# Designing a minibinder against a NUDIX domain-containing protein from Aliiglaciecola

Target sequence: MNNKFVIYLAISSFCLTSCTDSTISDPACRVDESEFPQQIANAACLIRLGDNLVTTTHRLSGKLDLPGGTSDTVESAKCTAHRETWEETGFNVEVGQWLGTNQNGMRFYECKLAGNFSADMTEFPVPDWAQVEVSTIQLVDPFATEANQWRFPQQMTAIREMFNRVADSAYEETPKQDN

Starting binder: MERFGPLTDESVRRFYAAVDASDGSDESLRRVAAANRGLLVPGGKPPLSADELLRLARKWRRRWRR

Predicted complex (target, then binder):
């Protein structure tokens, strides 16, 4: 019987490198349920807070956009929506129902925020890592926009239709009132 | 530091132009990210890391090659 010395092998190399990396680790993909069959596609999130939609301002064009982007051809479309939303906004959304697919094959999903997000907010700080792509993160009433304000003007009508099917993620603050 | 400033539309355009001028290999994009680290300083904070810039470079390249 000999178990005086435990294993050397796996432990010694784990923490010596890059432990001082100041970047925030990317969160694991969050979906309510997997799609069957698996979809691989470009994808975007619709995130609703009250009567407003979370939008980004695309830095180079100055136009409104949804959080979203290009598939890496390996992950599911829901995970593309999750990852791109995190990269562009810092929001760790849960990706829910499919809302539609445009003529270019981009898939649009309901995406939900957890936490204390109020419908009274007008904008959010842009994470440092997102500032190259995104200049602002704003809550926007999609019905108060015009097509030429959108990075992809042809998407506006579909965004309005899909928005009506997105669950409200706003947390309603309970008023503290003195009588 | 005359060569370093906050993020601007012009500094971002220069970064993406360097990405587009590269051959798109991981080695080339790492060099572009490293060379541009000091030019992309969000809000007067420390520059973006080389890994963050590499991620942005790859994302920009994918958009372009679709």
């Amino acid at each position: 019987m000999n178990n005086k010395f435990v294993i050397y092998l796996a432990i010694s190399s784990f923490c010596l490198t890059s432990c001082t990396d100041s970047t925030i680790s990317d969160p694991a993909c969050r979906v309510d349920e997997s799609e069957f069959p698996q979809q691989i596609a470009n994808a975007a999130c619709l995130i609703r807070l009250g009567d407003n939609l979370v939008t980004t301002t695309h830095r180079l064009s100055g136009k409104l956009d949804l959080p979203g982007g290009t598939s890496d051809t390996v992950e599911s479309a829901k995970c593309t929506a999750h990852r791109e939303t995190w990269e562009e906004t810092g929001f760790n959304v849960e990706v829910g129902q499919w809302l539609g697919t445009n003529q270019n094959g981009m898939r649009f999903y309901e995406c939900k925020l957890a936490g204390n997000f109020s419908a009274d907010m007008t904008e959010f700080p842009v994470p440092d890592w997102a500032q190259v792509e995104v200049s602002t993160i704003q809550l926007v009433d999609p019905f108060a926009t015009e097509a030429n304000q959108w990075r992809f003007p042809q998407q506006m009508t579909a965004i309005r239709e899909m928005f009506n099917r997105v669950a409200d993620s706003a947390y309603e603050e309970t008023p503290k009132q003195d009588n | 530091m005359e060569r370093f400033g906050p993020l601007t539309d012009e500094s971002v355009r220069r970064f993406y132009a360097a990405v587009d001028a590269s051959d798109g290999s991981d080695e080339s994009l790492r060099r572009v990210a490293a060379a541009n680290r000091g030019l992309l300083v969000p809000g007067g904070k420390p520059p973006l890391s080389a890994d963050e810039l590499l991620r942005l470079a790859r994302k920009w390249r994918r958009r372009w090659r679709r």

All structures and binding effects described here are computed, and none is measured.

## Trial 1: V12->Y/Y16->L

With V12->Y/Y16->L, the design is predicted to bind far worse. In the starting binder's first helix, V12 and Y16 both rest against target L60 and V132, and V12 also reaches target R59. The variant has no reliable bound structure. Tyrosine may crowd the valine's space, or leucine may leave a gap. The starting design remains the incumbent, the best so far.

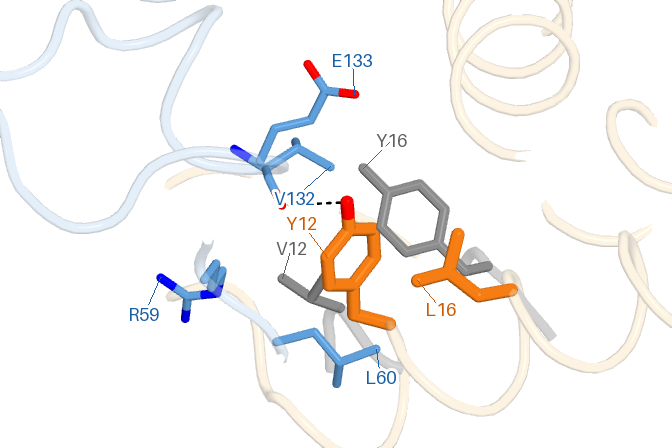
V12->Y/Y16->L near target R59, L60, V132 and E133, with old side chains gray, new ones orange and target residues blue. These views use one predicted model apiece and draw its polar contacts as dashes; a bond that most other predictions lack is treated as absent in the text.

## Trial 2: R13->Y

R13->Y is expected to hurt greatly and is dropped. Binder R13, in the first helix, only grazes target L60, yet with tyrosine the binder cannot be placed confidently. So faint a contact does not explain the loss.

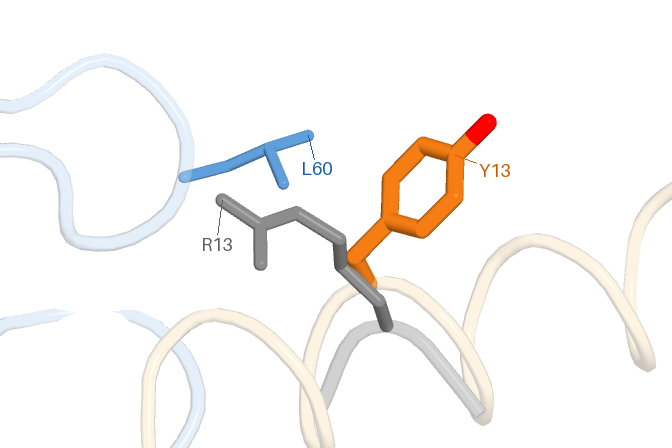
R13->Y beside target L60.

## Trial 3: L40->P

The L40->P variant is expected to be a much weaker binder and is discarded. This binder loop residue scarcely meets target V132, but the proline version has no dependable binding geometry. Proline restricts the backbone and may distort the loop.

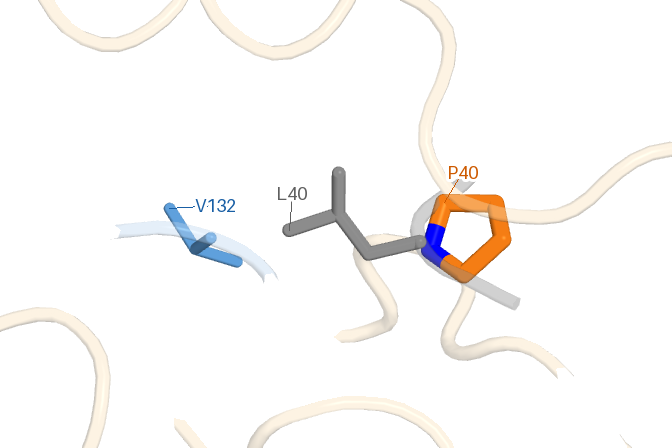
L40->P beside target V132.

## Trial 4: D26->E/E52->I

D26->E/E52->I is predicted to bind better and becomes the incumbent. Binder position 26, in the second helix, makes no lasting target contact with either side chain. Position 52, in the third, lies against target W129 before and after. Hydrophobic isoleucine plausibly suits that aromatic ring better than a carboxylate does, although the changes are not tested separately.

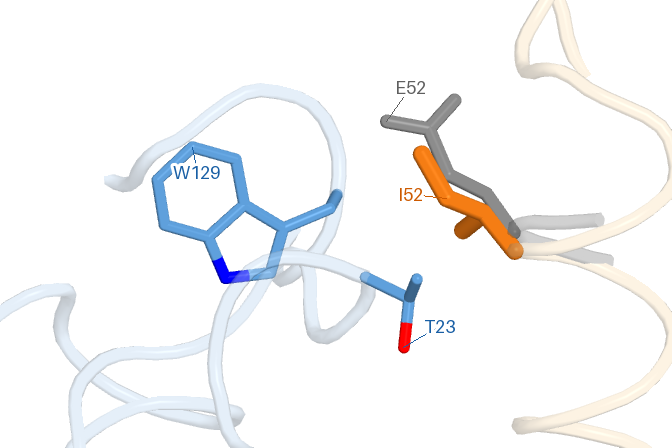
E52->I near target T23 and W129.

## Trial 5: P42->H/R55->V

Together, P42->H/R55->V are expected to hurt, so the incumbent stays. In the binder's loop, H42 trades proline's packing on target D128 for a hydrogen bond to target Q131. In the third helix, V55 touches target I24 but cannot form arginine's salt bridges to target D26 and E87. The lost charge pairing may outweigh the new contacts.

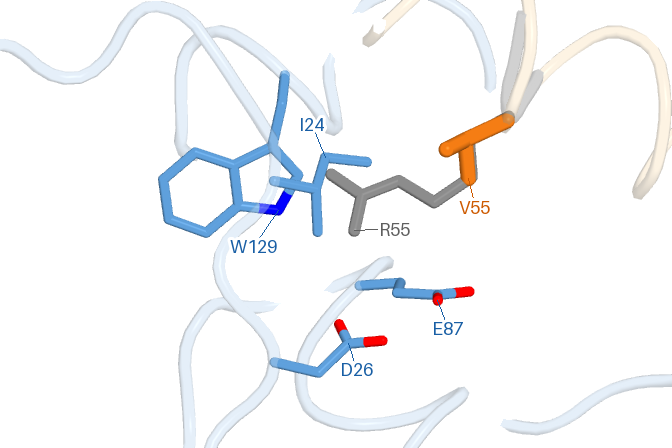
R55->V near target I24, D26, E87 and W129.

## Trial 6: P42->K/R62->Q

P42->K/R62->Q is expected to give a weaker binder and is set aside. Binder K42 leaves target D128 and merely brushes Q131. Third-helix R62 pairs with target E84 despite lying near the positive target R83, whereas neutral Q62 only skims target T70. The binder also shifts, and its L48 loses target D128. Relieving the repulsion apparently does not offset these losses.

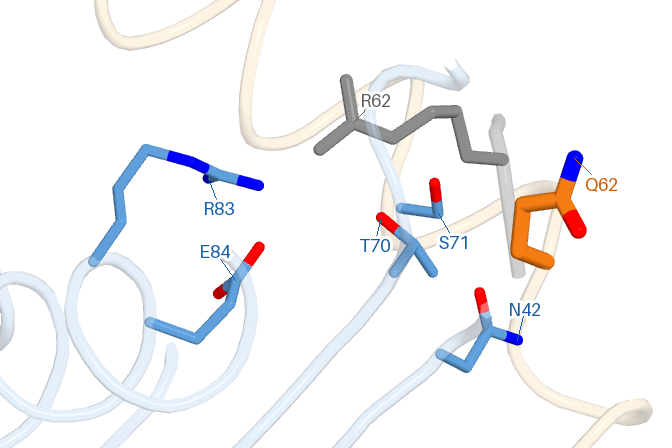
R62->Q near target N42, T70, S71, R83 and E84.

## Trial 7: V12->Q/P42->H

Binding is predicted to be far worse with V12->Q/P42->H, and neither change is kept. Binder V12 normally contacts target R59 and V132, and P42 contacts target D128, but this variant has no trustworthy placement. H42 still allowed a bound structure in trial 5, so suspicion falls on the longer, polar glutamine at position 12.

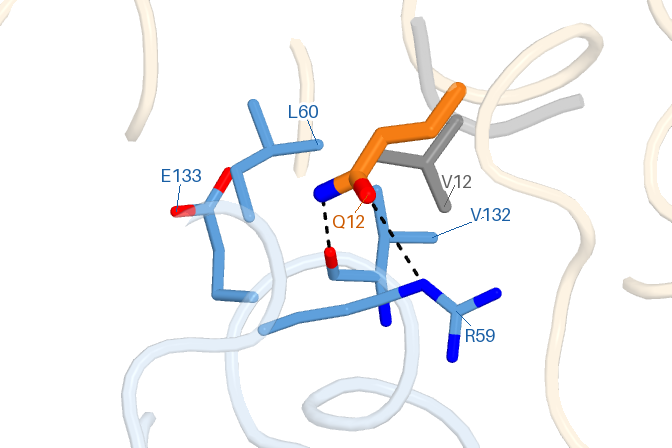
V12->Q near target R59, L60, V132 and E133.

## Trial 8: L7->A/K59->L

The design carrying L7->A/K59->L is expected to be a far weaker binder and is not retained. Binder L7 lies in a loop against target Q131 and V132, while third-helix K59 forms salt bridges with target E84, E87, E88 and E133. No convincing complex emerges. Alanine removes hydrophobic surface and leucine cannot balance the acidic cluster, so either could be responsible.

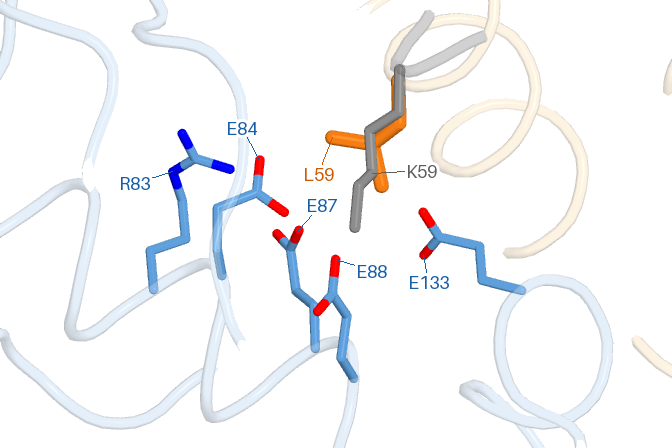
K59->L, with the variant laid onto the earlier design's pose, near target R83, E84, E87, E88 and E133.

## Trial 9: R55->M/L56->K

R55->M/L56->K is predicted to bind worse, leaving the incumbent in place. Binder M55 rests on target I24 and gives up the salt bridges to target D26 and E87. Next to it, K56 keeps leucine's packing on target V132 and E133, adding a salt bridge to E133 and a hydrogen bond to the target backbone at W129. Binder P42 loses target D128. Stripping water from lysine is costly, so its bonds may not repay these losses.

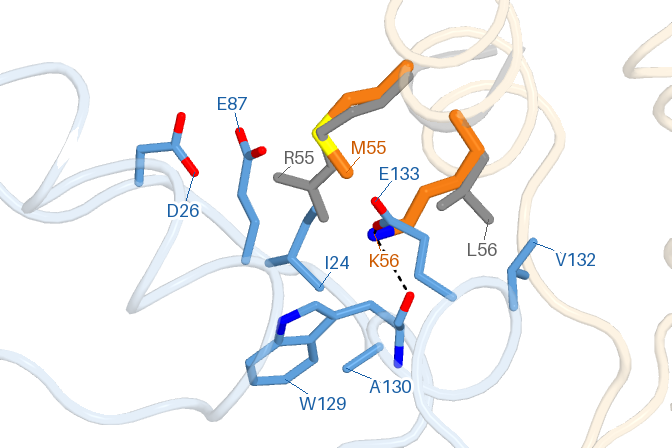
R55->M/L56->K near target I24, D26, E87, W129, A130, V132 and E133.

## Trial 10: G43->D

G43->D is expected to help and is carried forward. Neither residue at this binder loop position contacts the target consistently. Elsewhere, the backbone of binder R65 gains a hydrogen bond to target N42, and binder R66 pairs with target D65 while approaching the like-charged R151. Binder P42 and R55 lose packing on target D128 and E87, respectively. The benefit seems indirect, perhaps arising from a less flexible loop.

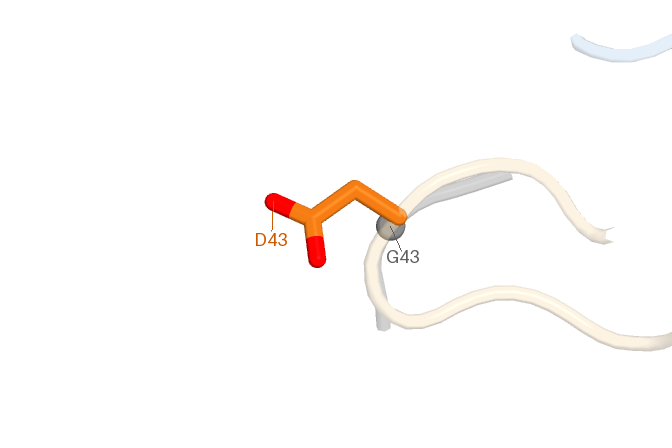
G43->D, with no target residue close enough to be drawn.

## Trial 11: W60->V/R62->L

The third-helix changes W60->V/R62->L are expected to hurt and are discarded. Binder W60 covers target L60, a contact the small valine does not maintain. Binder L62 loses arginine's hydrogen bond to target T70 and salt bridge to target E84. Binder F15 gains packing on target V132, and P42 on target D128, apparently without making up the difference.

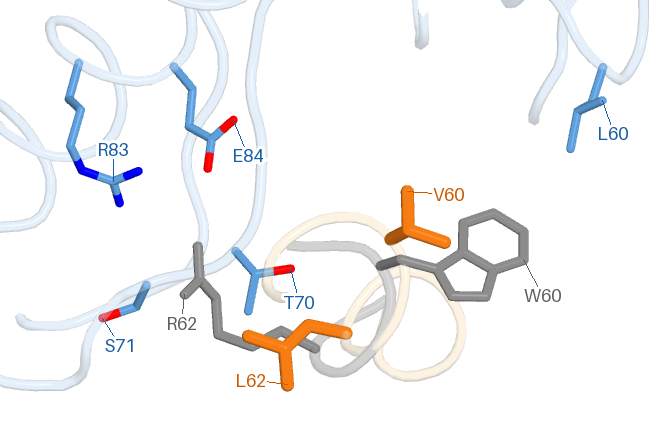
W60->V/R62->L near target L60, T70, S71, R83 and E84.

## Trial 12: L7->I/G38->P

L7->I/G38->P is expected to be a stronger binder and takes over as the incumbent. Binder I7 stays against target Q131 and V132 but loses leucine's contact with target R59, while binder P42 returns to target D128. Position 38, in the second helix, has no persistent target contact either way. A stiffer backbone or a better-shaped side chain could contribute, but the contacts do not settle which.

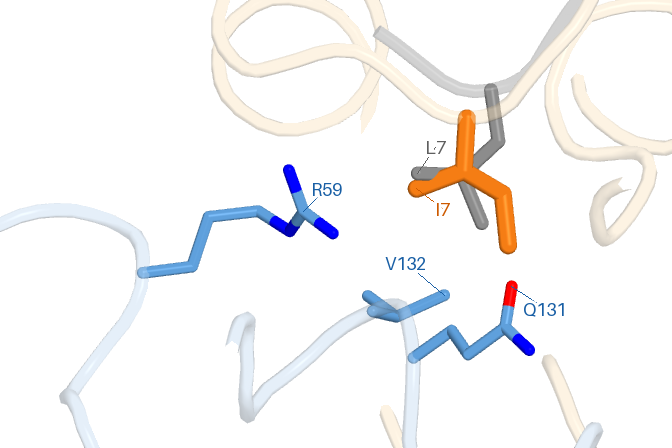
L7->I near target R59, Q131 and V132.

## Trial 13: D9->V/S49->P

With D9->V/S49->P, the design is predicted to bind better, and both changes are kept. In the binder's first helix, V9 replaces a salt bridge to target R59 with packing, which binder I7 joins. In the loop, P49 loses serine's backbone hydrogen bond to target S22. Binder R55 regains packing on target E87, while R62 loses its bond to target T70. Nonpolar contact along the target arginine, a more rigid loop, or both may outweigh the lost polar bonds.

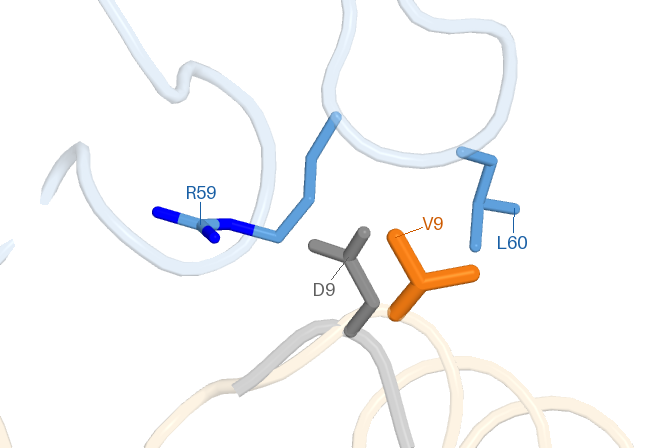
D9->V near target R59 and L60.

## Trial 14: L56->Y

On its own, L56->Y is expected to hurt, so leucine stays. Binder Y56 still lies against target V132 and E133 and adds hydrogen bonds to the target backbone at W129 and A130, but binder R55 loses its packing on target E87. As in trial 9, a longer, more polar residue here may disturb the surrounding fit despite its extra bonds.

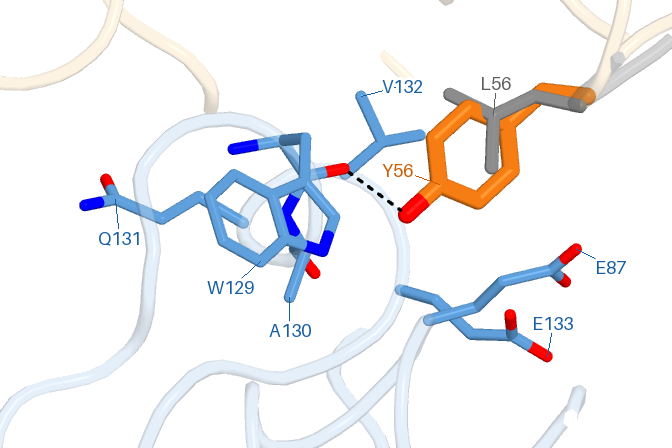
L56->Y near target E87, W129, A130, Q131, V132 and E133.

## Trial 15: I7->T/R55->Q

I7->T/R55->Q is predicted to bind much worse, and the incumbent stands. Binder T7 keeps touching target R59 and adds a hydrogen bond to it through the backbone, but lets go of target Q131 and V132. Binder Q55 holds no steady contact, forfeiting the salt bridges to target D26 and E87. Binder K59 gains one to target E88, which seems poor compensation for losing both hydrophobic packing and charge pairing.

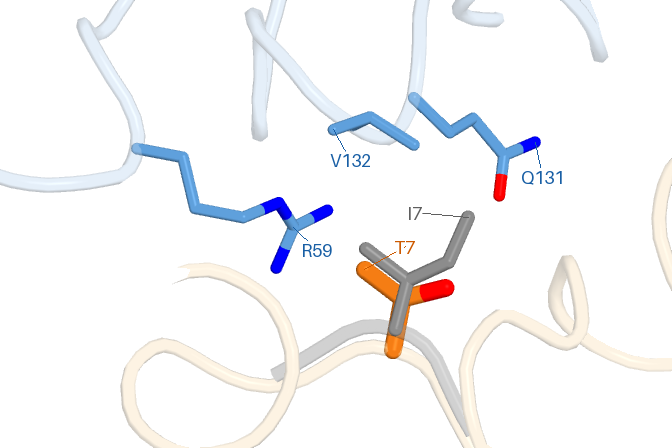
I7->T near target R59, Q131 and V132.

## Trial 16: I52->S/R65->F

A far weaker binder is expected from I52->S/R65->F, and the pair is dropped. Binder I52 packs against target I24 and W129, contacts that small, polar serine does not sustain. Near the end of the third helix, R65 only brushes target S71, and F65 makes no stable contact. The lost packing at position 52 is the likelier cause, though it is not isolated.

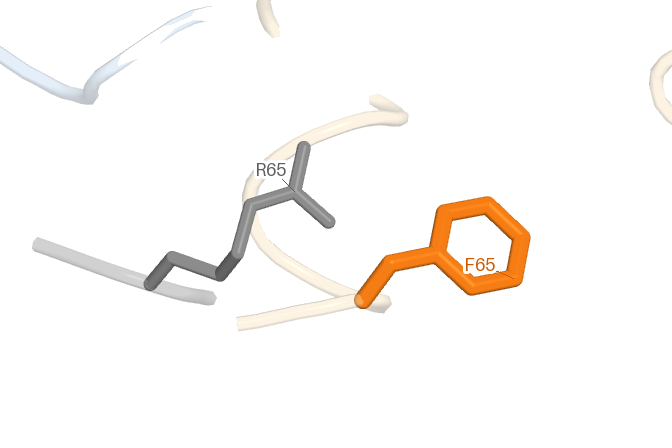
R65->F, with the old binder laid onto the new pose and no target residue close enough to be drawn.

## The resulting design

The best design comes from trial 13 and carries L7->I/D9->V/D26->E/G38->P/G43->D/S49->P/E52->I. It is predicted to bind far better than the starting binder, with a confidently modelled interface.

Final binder: MERFGPITVESVRRFYAAVDASDGSEESLRRVAAANRPLLVPDGKPPLPADILLRLARKWRRRWRR

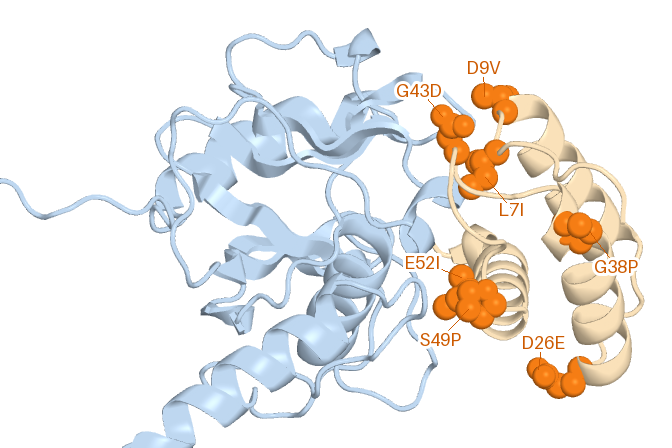
The whole final complex, with the target pale blue, the binder pale orange and side chains that differ from the start shown as orange spheres.

## What this target wants from a binder

The predictions favor hydrophobic packing around target R59, L60 and V132, supplied by binder I7, V9, V12, Y16, L56 and W60, together with a branched hydrophobic residue at binder position 52 against target I24 and W129. Binder P42, K45 and L48 gather around target D128.

They also favor long, positive side chains facing the target's acidic residues. Binder R55 pairs with target D26 and E87, binder K59 with target E84, E87 and E133, and binder R66 with target D65. Binder R62 lies against target T70 and bonds to the backbone of S71. Away from the main contacts, aspartate at binder position 43 is favored, and prolines at 38 and 49 accompany predicted gains.

The predictions discourage removing the charge at binder positions 55, 59 or 62, shrinking 7, 52 or 60, enlarging 12, and replacing P42, although all this evidence comes from paired changes. Single changes argue against tyrosine at 13 or 56 and proline at 40. Extra hydrogen bonds are not expected to help when they cost existing packing.